Sequence changes in a nanobody modelled against a DNA polymerase III epsilon subunit

The target was the epsilon subunit of DNA polymerase III from unclassified Parcubacteria, possibly a single domain of it.

Target sequence: MDFESLKKFNRETIEKMDPIGGLYFIFNDRQEIIFIGKSKNNKKELLKHLNNASNKSGCILKNNPTYFWTGFWLGSESLEDLIEIYNPICNK

Starting nanobody, numbered sequentially rather than by an antibody scheme: DVQLVESGGGLVQPGGSLRLSCAASGRPLFHFPTGWFRQAPGKAREFVVAIDWITGPKDAVSLEGRFTISRDNAKNTVYLQINSLRPEDTAVYYCASRKKYSAAGLDDPDELDYWGQGTLVTVSS

A model of the two together, with the target as the first chain:
């Protein structure tokens, strides 16, 4: 599996994304995972979080969101499996 | 409980190669960063190489690419391939991992939570 560098969680970076689907992971400034989501359009969902427009956005915004990663998960784990493994503070 | 057990150390001649193993129990290694460190007598532990599924492998620049990390998820094991061995590579080699996922600071031994007991690599001079 090839990995990319984490992208900065800010409007400038997110507005330049292509509207692709898959998983997204949001990280704080220590690169700890604070939220895992899945969407058909990750750009739209990340913009909703920046605008505090989703039910999890409040938690995300108050937990120092600094980086994100998007991609297709190549392992067998479901979203629920990944939440259980990583236990992100904002998926509770 | 997470336990890490290194194996594969031994006596080798300069220019030789060796593969070390780090077998883990208690959780799948794939989902958390794993690194290799080494400690020569009288020296501090130094970073060798680490792997993380998001950011990929990271190695110490001074080791000139002679150290390659890989993993086998079915065996829950991480490997360190050491090539072109030199006498200064003589050390106890440790694998280490982190309790909580973070890709930051993997080259700092103080940022790692789980440590194996180590395996000795001796390169004859």
């Amino acid at each position: 599996m090839d990995f990319e560098s984490l992208k900065k969680f800010n409007r400038e970076t997110i507005e330049k994304m292509d509207p692709i689907g898959g998983l997204y992971f949001i990280f704080n400034d220590r690169q700890e995972i604070i939220f895992i989501g899945k969407s058909k359009n990750n750009k739209k969902e990340l913009l909703k979080h920046l605008n505090n427009a989703s039910n999890k956005s409040g938690c995300i915004l108050k937990n120092n969101p600094t980086y994100f990663w998007t991609g297709f998960w190549l392992g067998s784990e479901s979203l629920e499996d990944l939440i259980e493994i990583y236990n992100p503070i904002c998926n509770k | 409980d997470v336990q890490l057990v290194e194996s594969g150390g031994g006596l080798v001649q300069p220019g030789g190669s060796l593969r070390l193993s780090c077998a883990a129990s208690g959780r799948p290694l794939f989902h958390f960063p794993t690194g290799w460190f080494r400690q020569a007598p009288g020296k501090a532990r130094e970073f060798v190489v680490a792997i993380d599924w998001i950011t990929g492998p990271k190695d110490a620049v001074s080791l000139e690419g002679r150290f390659t990390i890989s993993r086998d998820n079915a065996k829950n094991t991480v490997y360190l391939q050491i090539n072109s061995l030199r006498p200064e590579d003589t050390a106890v080699y440790y694998c280490a991992s982190r309790k909580k996922y973070s890709a930051a600071g993997l080259d700092d031994p103080d940022e790692l939570d789980y440590w194996g007991q180590g395996t000795l690599v001796t390169v004859s001079s």

All structures and all effects of mutations described here were computed, not measured.

Round 1 changed D to V at position 52, I to L at 54, T to W at 55 and A to D at 104, and the binder ended up with worse predicted binding. Its I54 had rested against target F27 and W69, while A104 had hydrogen-bonded through its backbone to target Q31. The variant could not be placed reliably on the target, so no single mutation could be blamed, and the starting design remained the baseline.

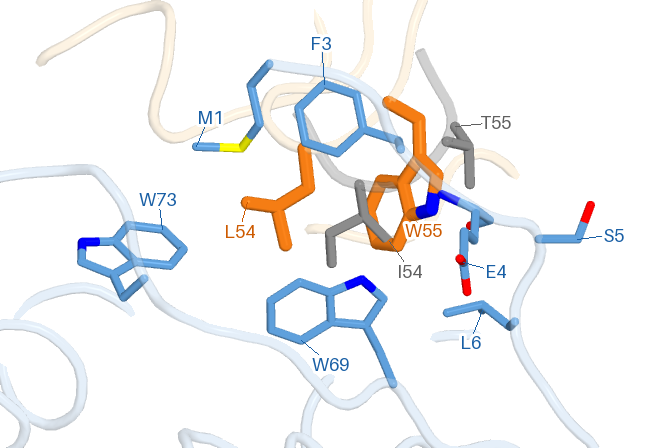
I to L at position 54 and T to W at 55 near target F3, L6 and W69, with old side chains gray, new ones orange and target residues blue. Only one of the repeated predictions is pictured each time, with dashes for its possible hydrogen bonds; the description keeps to bonds found in a majority of the models.

In round 2, H to F at position 31, D to S at 52, W to L at 53 and S to R at 102 were together expected to lower affinity. In CDR1, binder H31 had hydrogen-bonded to target E77, which phenylalanine's side chain cannot do. In CDR2, binder W53 had lain among target aromatics F25, W69, W73 and Y86. The variant's pose was uncertain, leaving the cause open.

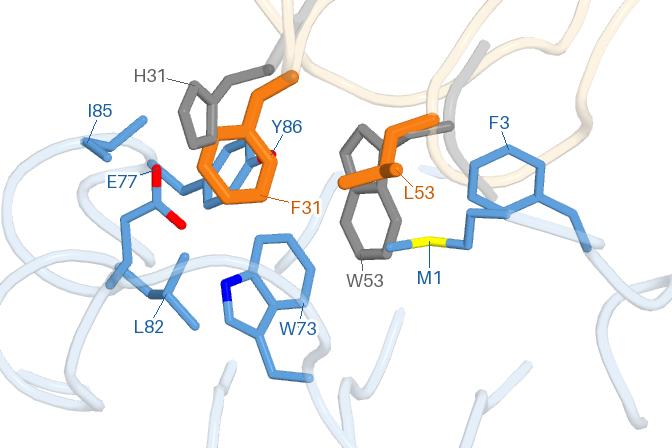
H to F at position 31 and W to L at 53, with target W73, E77 and Y86.

Round 3 combined H to N at position 31, I to S at 54, T to L at 55 and A to Y at 103, and the predicted grip on the target was far looser. No dependable pose emerged. Asparagine and serine offer little nonpolar surface, so the binder may have lost packing against target W73 and I85 at position 31, and against F27 and W69 at position 54.

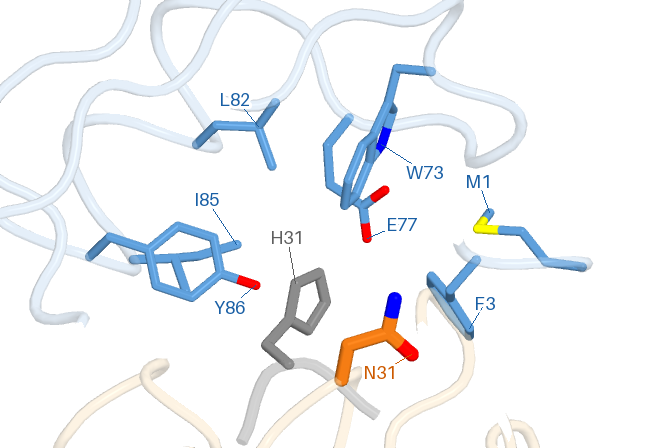
H to N at position 31, with target W73, E77, I85 and Y86.

When the binder carried I to R at position 54 and A to N at 104 in round 4, its predicted affinity fell sharply. Arginine brought a charge to where isoleucine had met the rings of target F27 and W69. This was a plausible cost, although the pose was unresolved and the change beside target Q31 may have contributed.

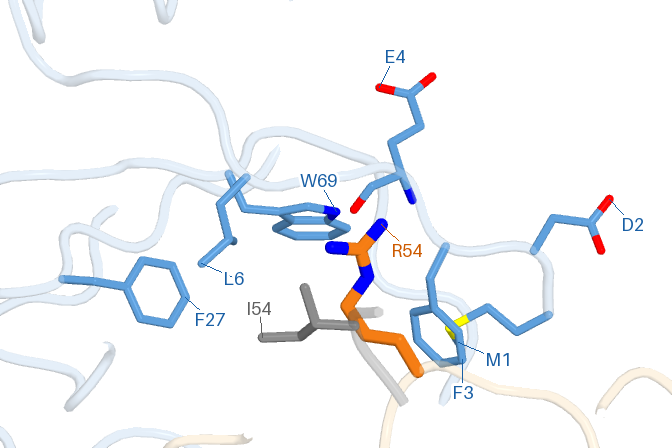
I to R at position 54, with target L6, F27 and W69.

In round 5, the predicted outcome of G to N at position 56 and Y to H at 101 was a loss of engagement. Binder G56 had only grazed target F3, whereas Y101 in CDR3 had pressed against target F27, I33 and Y86. The smaller, more polar histidine may have covered that patch poorly, but no reliable pose was available to show it.

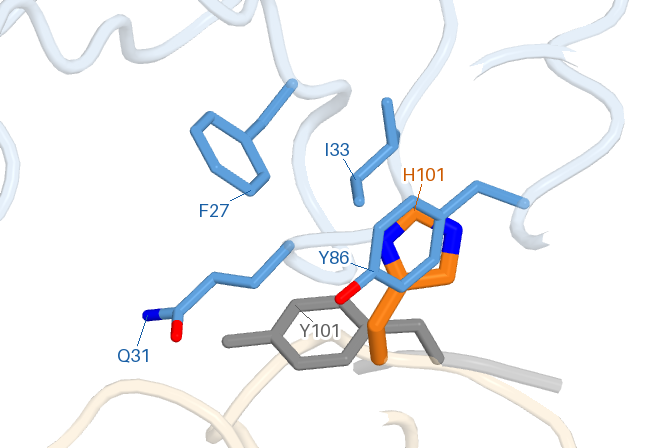
Y to H at position 101, with target F27, I33 and Y86.

After W to Y at position 53 and I to V at 54 in round 6, predicted affinity was reduced. Both mutations kept the general chemistry but shrank the binder side chains facing target W69 and its aromatic neighbours. Size may therefore have mattered, though the new contacts could not be determined.

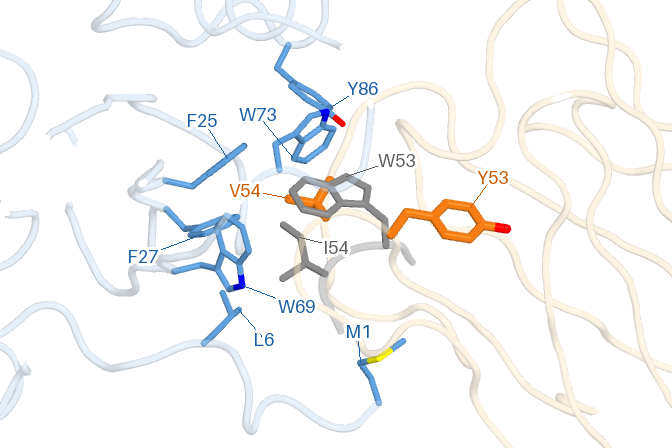
W to Y at position 53 and I to V at 54, with target F25, F27, W69 and W73.

As for round 7, with H to F at position 31, T to V at 55, Y to W at 101 and E to I at 111, the binder was predicted to bind worse. Its pose was again uncertain. The binder lost its hydrogen bond donor for target E77, and tryptophan may have been too bulky between target F27, I33 and Y86.

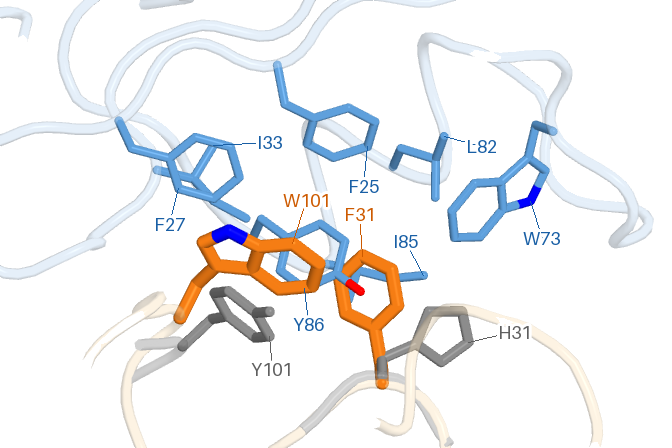
H to F at position 31 and Y to W at 101, with target F27, I33, W73 and Y86.

In round 8, W to L at position 53, T to S at 55, S to R at 102 and A to T at 104 were expected to leave affinity about intact. Binder L53 reached only target W73, and R102 lay against target R30 and E32, bringing like charges together at R30. New backbone hydrogen bonds, from binder S55 to target S5 and from binder A103 to target Q31, may have compensated. The baseline was kept.

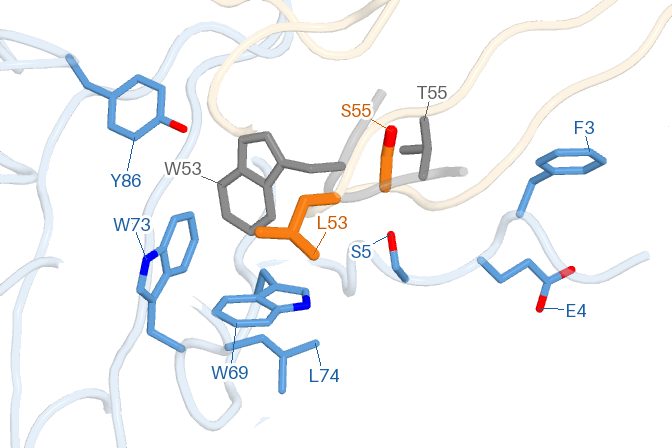
W to L at position 53 and T to S at 55, with target S5, W69 and W73.

Round 9 changed P to T at position 57 and K to R at 100, and the modelled grip was far tighter. Neither original residue had touched the target consistently. Binder R100, with its branched guanidinium group, now hydrogen-bonded to the backbone of target N87. Binder T57 made no lasting contact, but removing proline may have relaxed CDR2, where T55 gained packing on target L6. Binder A103 also settled against target Q31, while W53 stopped packing against target Y86. Credit could not be divided between the mutations, and both entered the baseline.

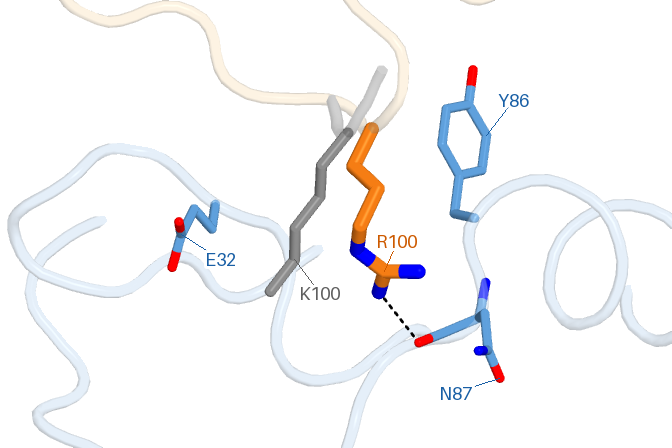
K to R at position 100, with target E32, Y86 and N87.

With H to F at position 31 and G to L at 105 in round 10, predicted affinity fell steeply. Binder H31 had been hydrogen-bonding to target E77 and Y86, whereas G105 had no stable contact. Leaving E77 without its partner may have been costly, as may stiffening CDR3, but the variant had no trustworthy pose.

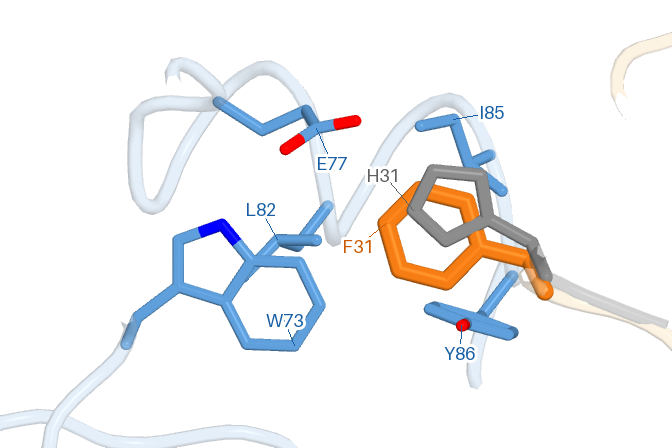
H to F at position 31, with target E77, L82 and Y86.

In round 11, the predicted outcome of P to K at position 28, H to F at 31, G to L at 105 and D to N at 110 was an improvement. Binder K28 formed a salt bridge with target E77, where proline had contributed no steady contact. Binder F31 kept the histidine's packing and backbone bond to target Y86 and also reached target L82. Binder F32 gained contact with target Y86, R100 lost its bond to target N87, and L105 and N110 stayed out of steady contact.

Only positions 28 and 110 distinguished this variant from that of round 10. The likeliest inference was that lysine took over the pairing with target E77, freeing position 31 to be hydrophobic, although an indirect effect of binder N110 was not excluded. All four mutations were carried forward.

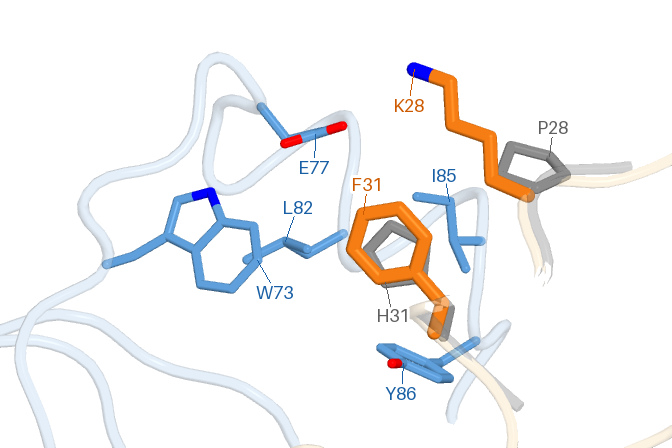
P to K at position 28 and H to F at 31, with target W73, E77, L82 and Y86.

After F to V at position 31, G to I at 56, Y to N at 101 and S to W at 102 in round 12, predicted affinity was greatly reduced. No pose could be assigned with confidence. The binder had given up rings that covered target L82, I85 and Y86 on one side and F27 and I33 on the other, probably leaving too little nonpolar contact.

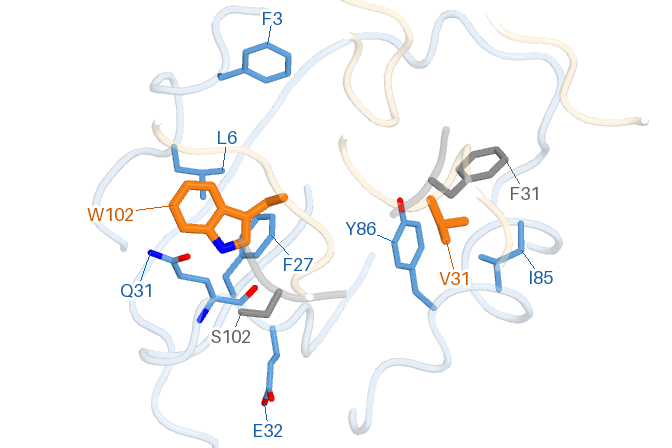
F to V at position 31 and S to W at 102, with target Q31, E32, I85 and Y86.

Round 13 changed D to E at position 59, S to Y at 102, A to Y at 104 and L to I at 106, and the binder ended up with worse modelled binding. Its Y102 lay against target E32 and Y104 against target F3 and R30, while E59 and I106 made no stable contact. The backbone of target R30 lost its hydrogen bond from position 102, and that of Q31 lost its bond to binder A103. The large rings apparently displaced CDR3 from this target loop.

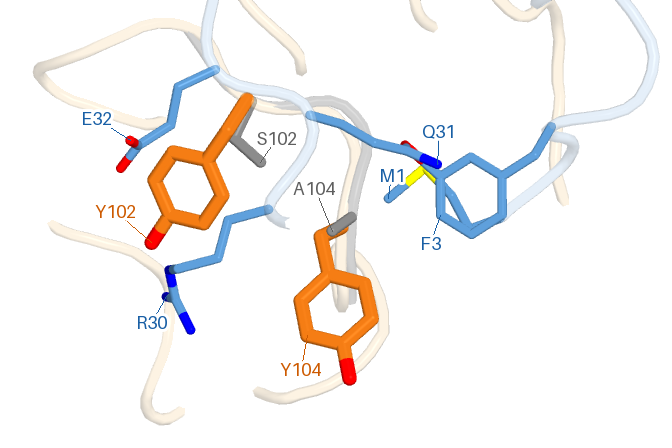
S to Y at position 102 and A to Y at 104, with target F3, R30, Q31 and E32.

In round 14, W to M at position 53 and A to Y at 103 were expected to lower affinity greatly. Methionine could reproduce neither the flat face that binder W53 had offered target F25, W69 and W73 nor its hydrogen bond to Y86. Tyrosine may also have crowded target Q31. The uncertain pose left both explanations open.

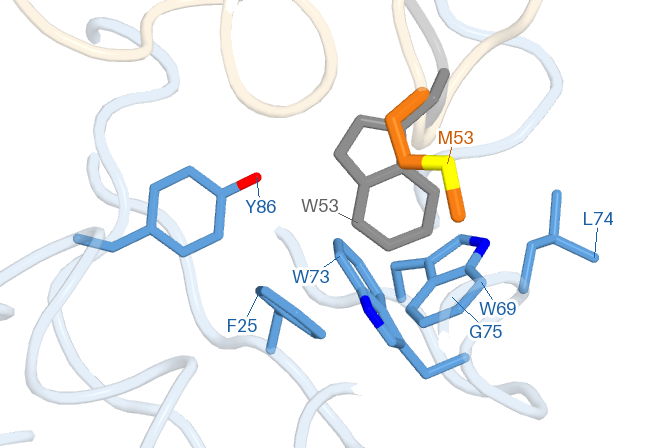
W to M at position 53, with target F25, W69, W73 and Y86.

Round 15 changed T to S at position 57 and Y to L at 101, and the predicted grip was much looser. By then binder T57 had a backbone hydrogen bond with target F3, which serine could in principle retain. Loss of the ring against target F27, I33 and Y86 therefore seemed the likelier cause, though no reliable pose supported this.

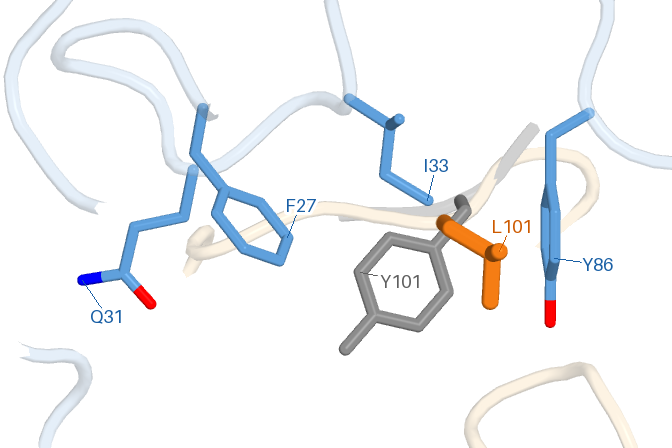
Y to L at position 101, with target F27, I33 and Y86.

When the binder carried F to I at position 31, W to M at 53, S to Y at 102 and A to Y at 104 in round 16, its predicted affinity fell markedly. The pose was unresolved. The mutations removed both binder rings that met target W73 and Y86 from positions 31 and 53, and repeated the bulky CDR3 substitutions of round 13.

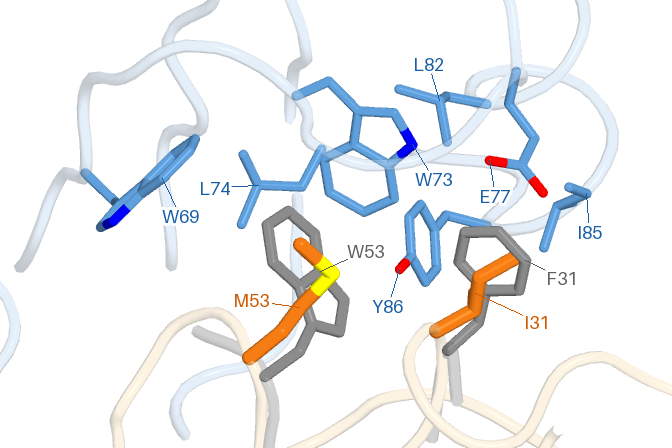
F to I at position 31 and W to M at 53, with target W69, W73, I85 and Y86.

The best design overall was that of round 11, which carried K28, F31, T57, R100, L105 and N110. It had a confidently modelled interface and was predicted to bind far better than the start.

Final nanobody sequence: DVQLVESGGGLVQPGGSLRLSCAASGRKLFFFPTGWFRQAPGKAREFVVAIDWITGTKDAVSLEGRFTISRDNAKNTVYLQINSLRPEDTAVYYCASRKRYSAALLDDPNELDYWGQGTLVTVSS

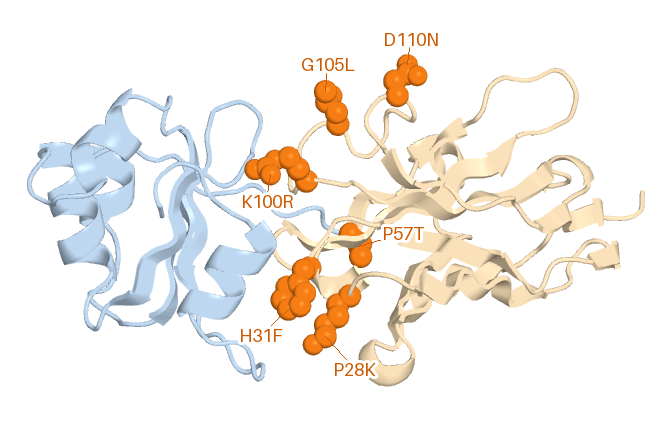
The final complex, with the target pale blue, the binder pale orange and side chains that differ from the start as orange spheres.

The predictions favored broad nonpolar coverage of this target. Binder F30, F31 and F32 together covered target W73, L82, I85 and Y86, W53 and I54 covered F25, F27 and W69, and Y101 spanned F27, I33 and Y86. They also favored a polar partner for target E77, since F31 appeared in an improved design only alongside K28. Small residues at binder positions 102 to 104 suited the backbone of target R30 and Q31, with binder E111 pairing with the R30 side chain. Binder T55 and T57 bonded to the target backbone at E4 and F3, and T57 with R100 gave the largest predicted gain.

The predictions disfavored replacing binder Y101 or I54, shrinking position 31 and placing large rings at 102 to 104. Replacement of W53 was tolerated only once, alongside new backbone bonds. Because every round combined mutations, these preferences remained inferences.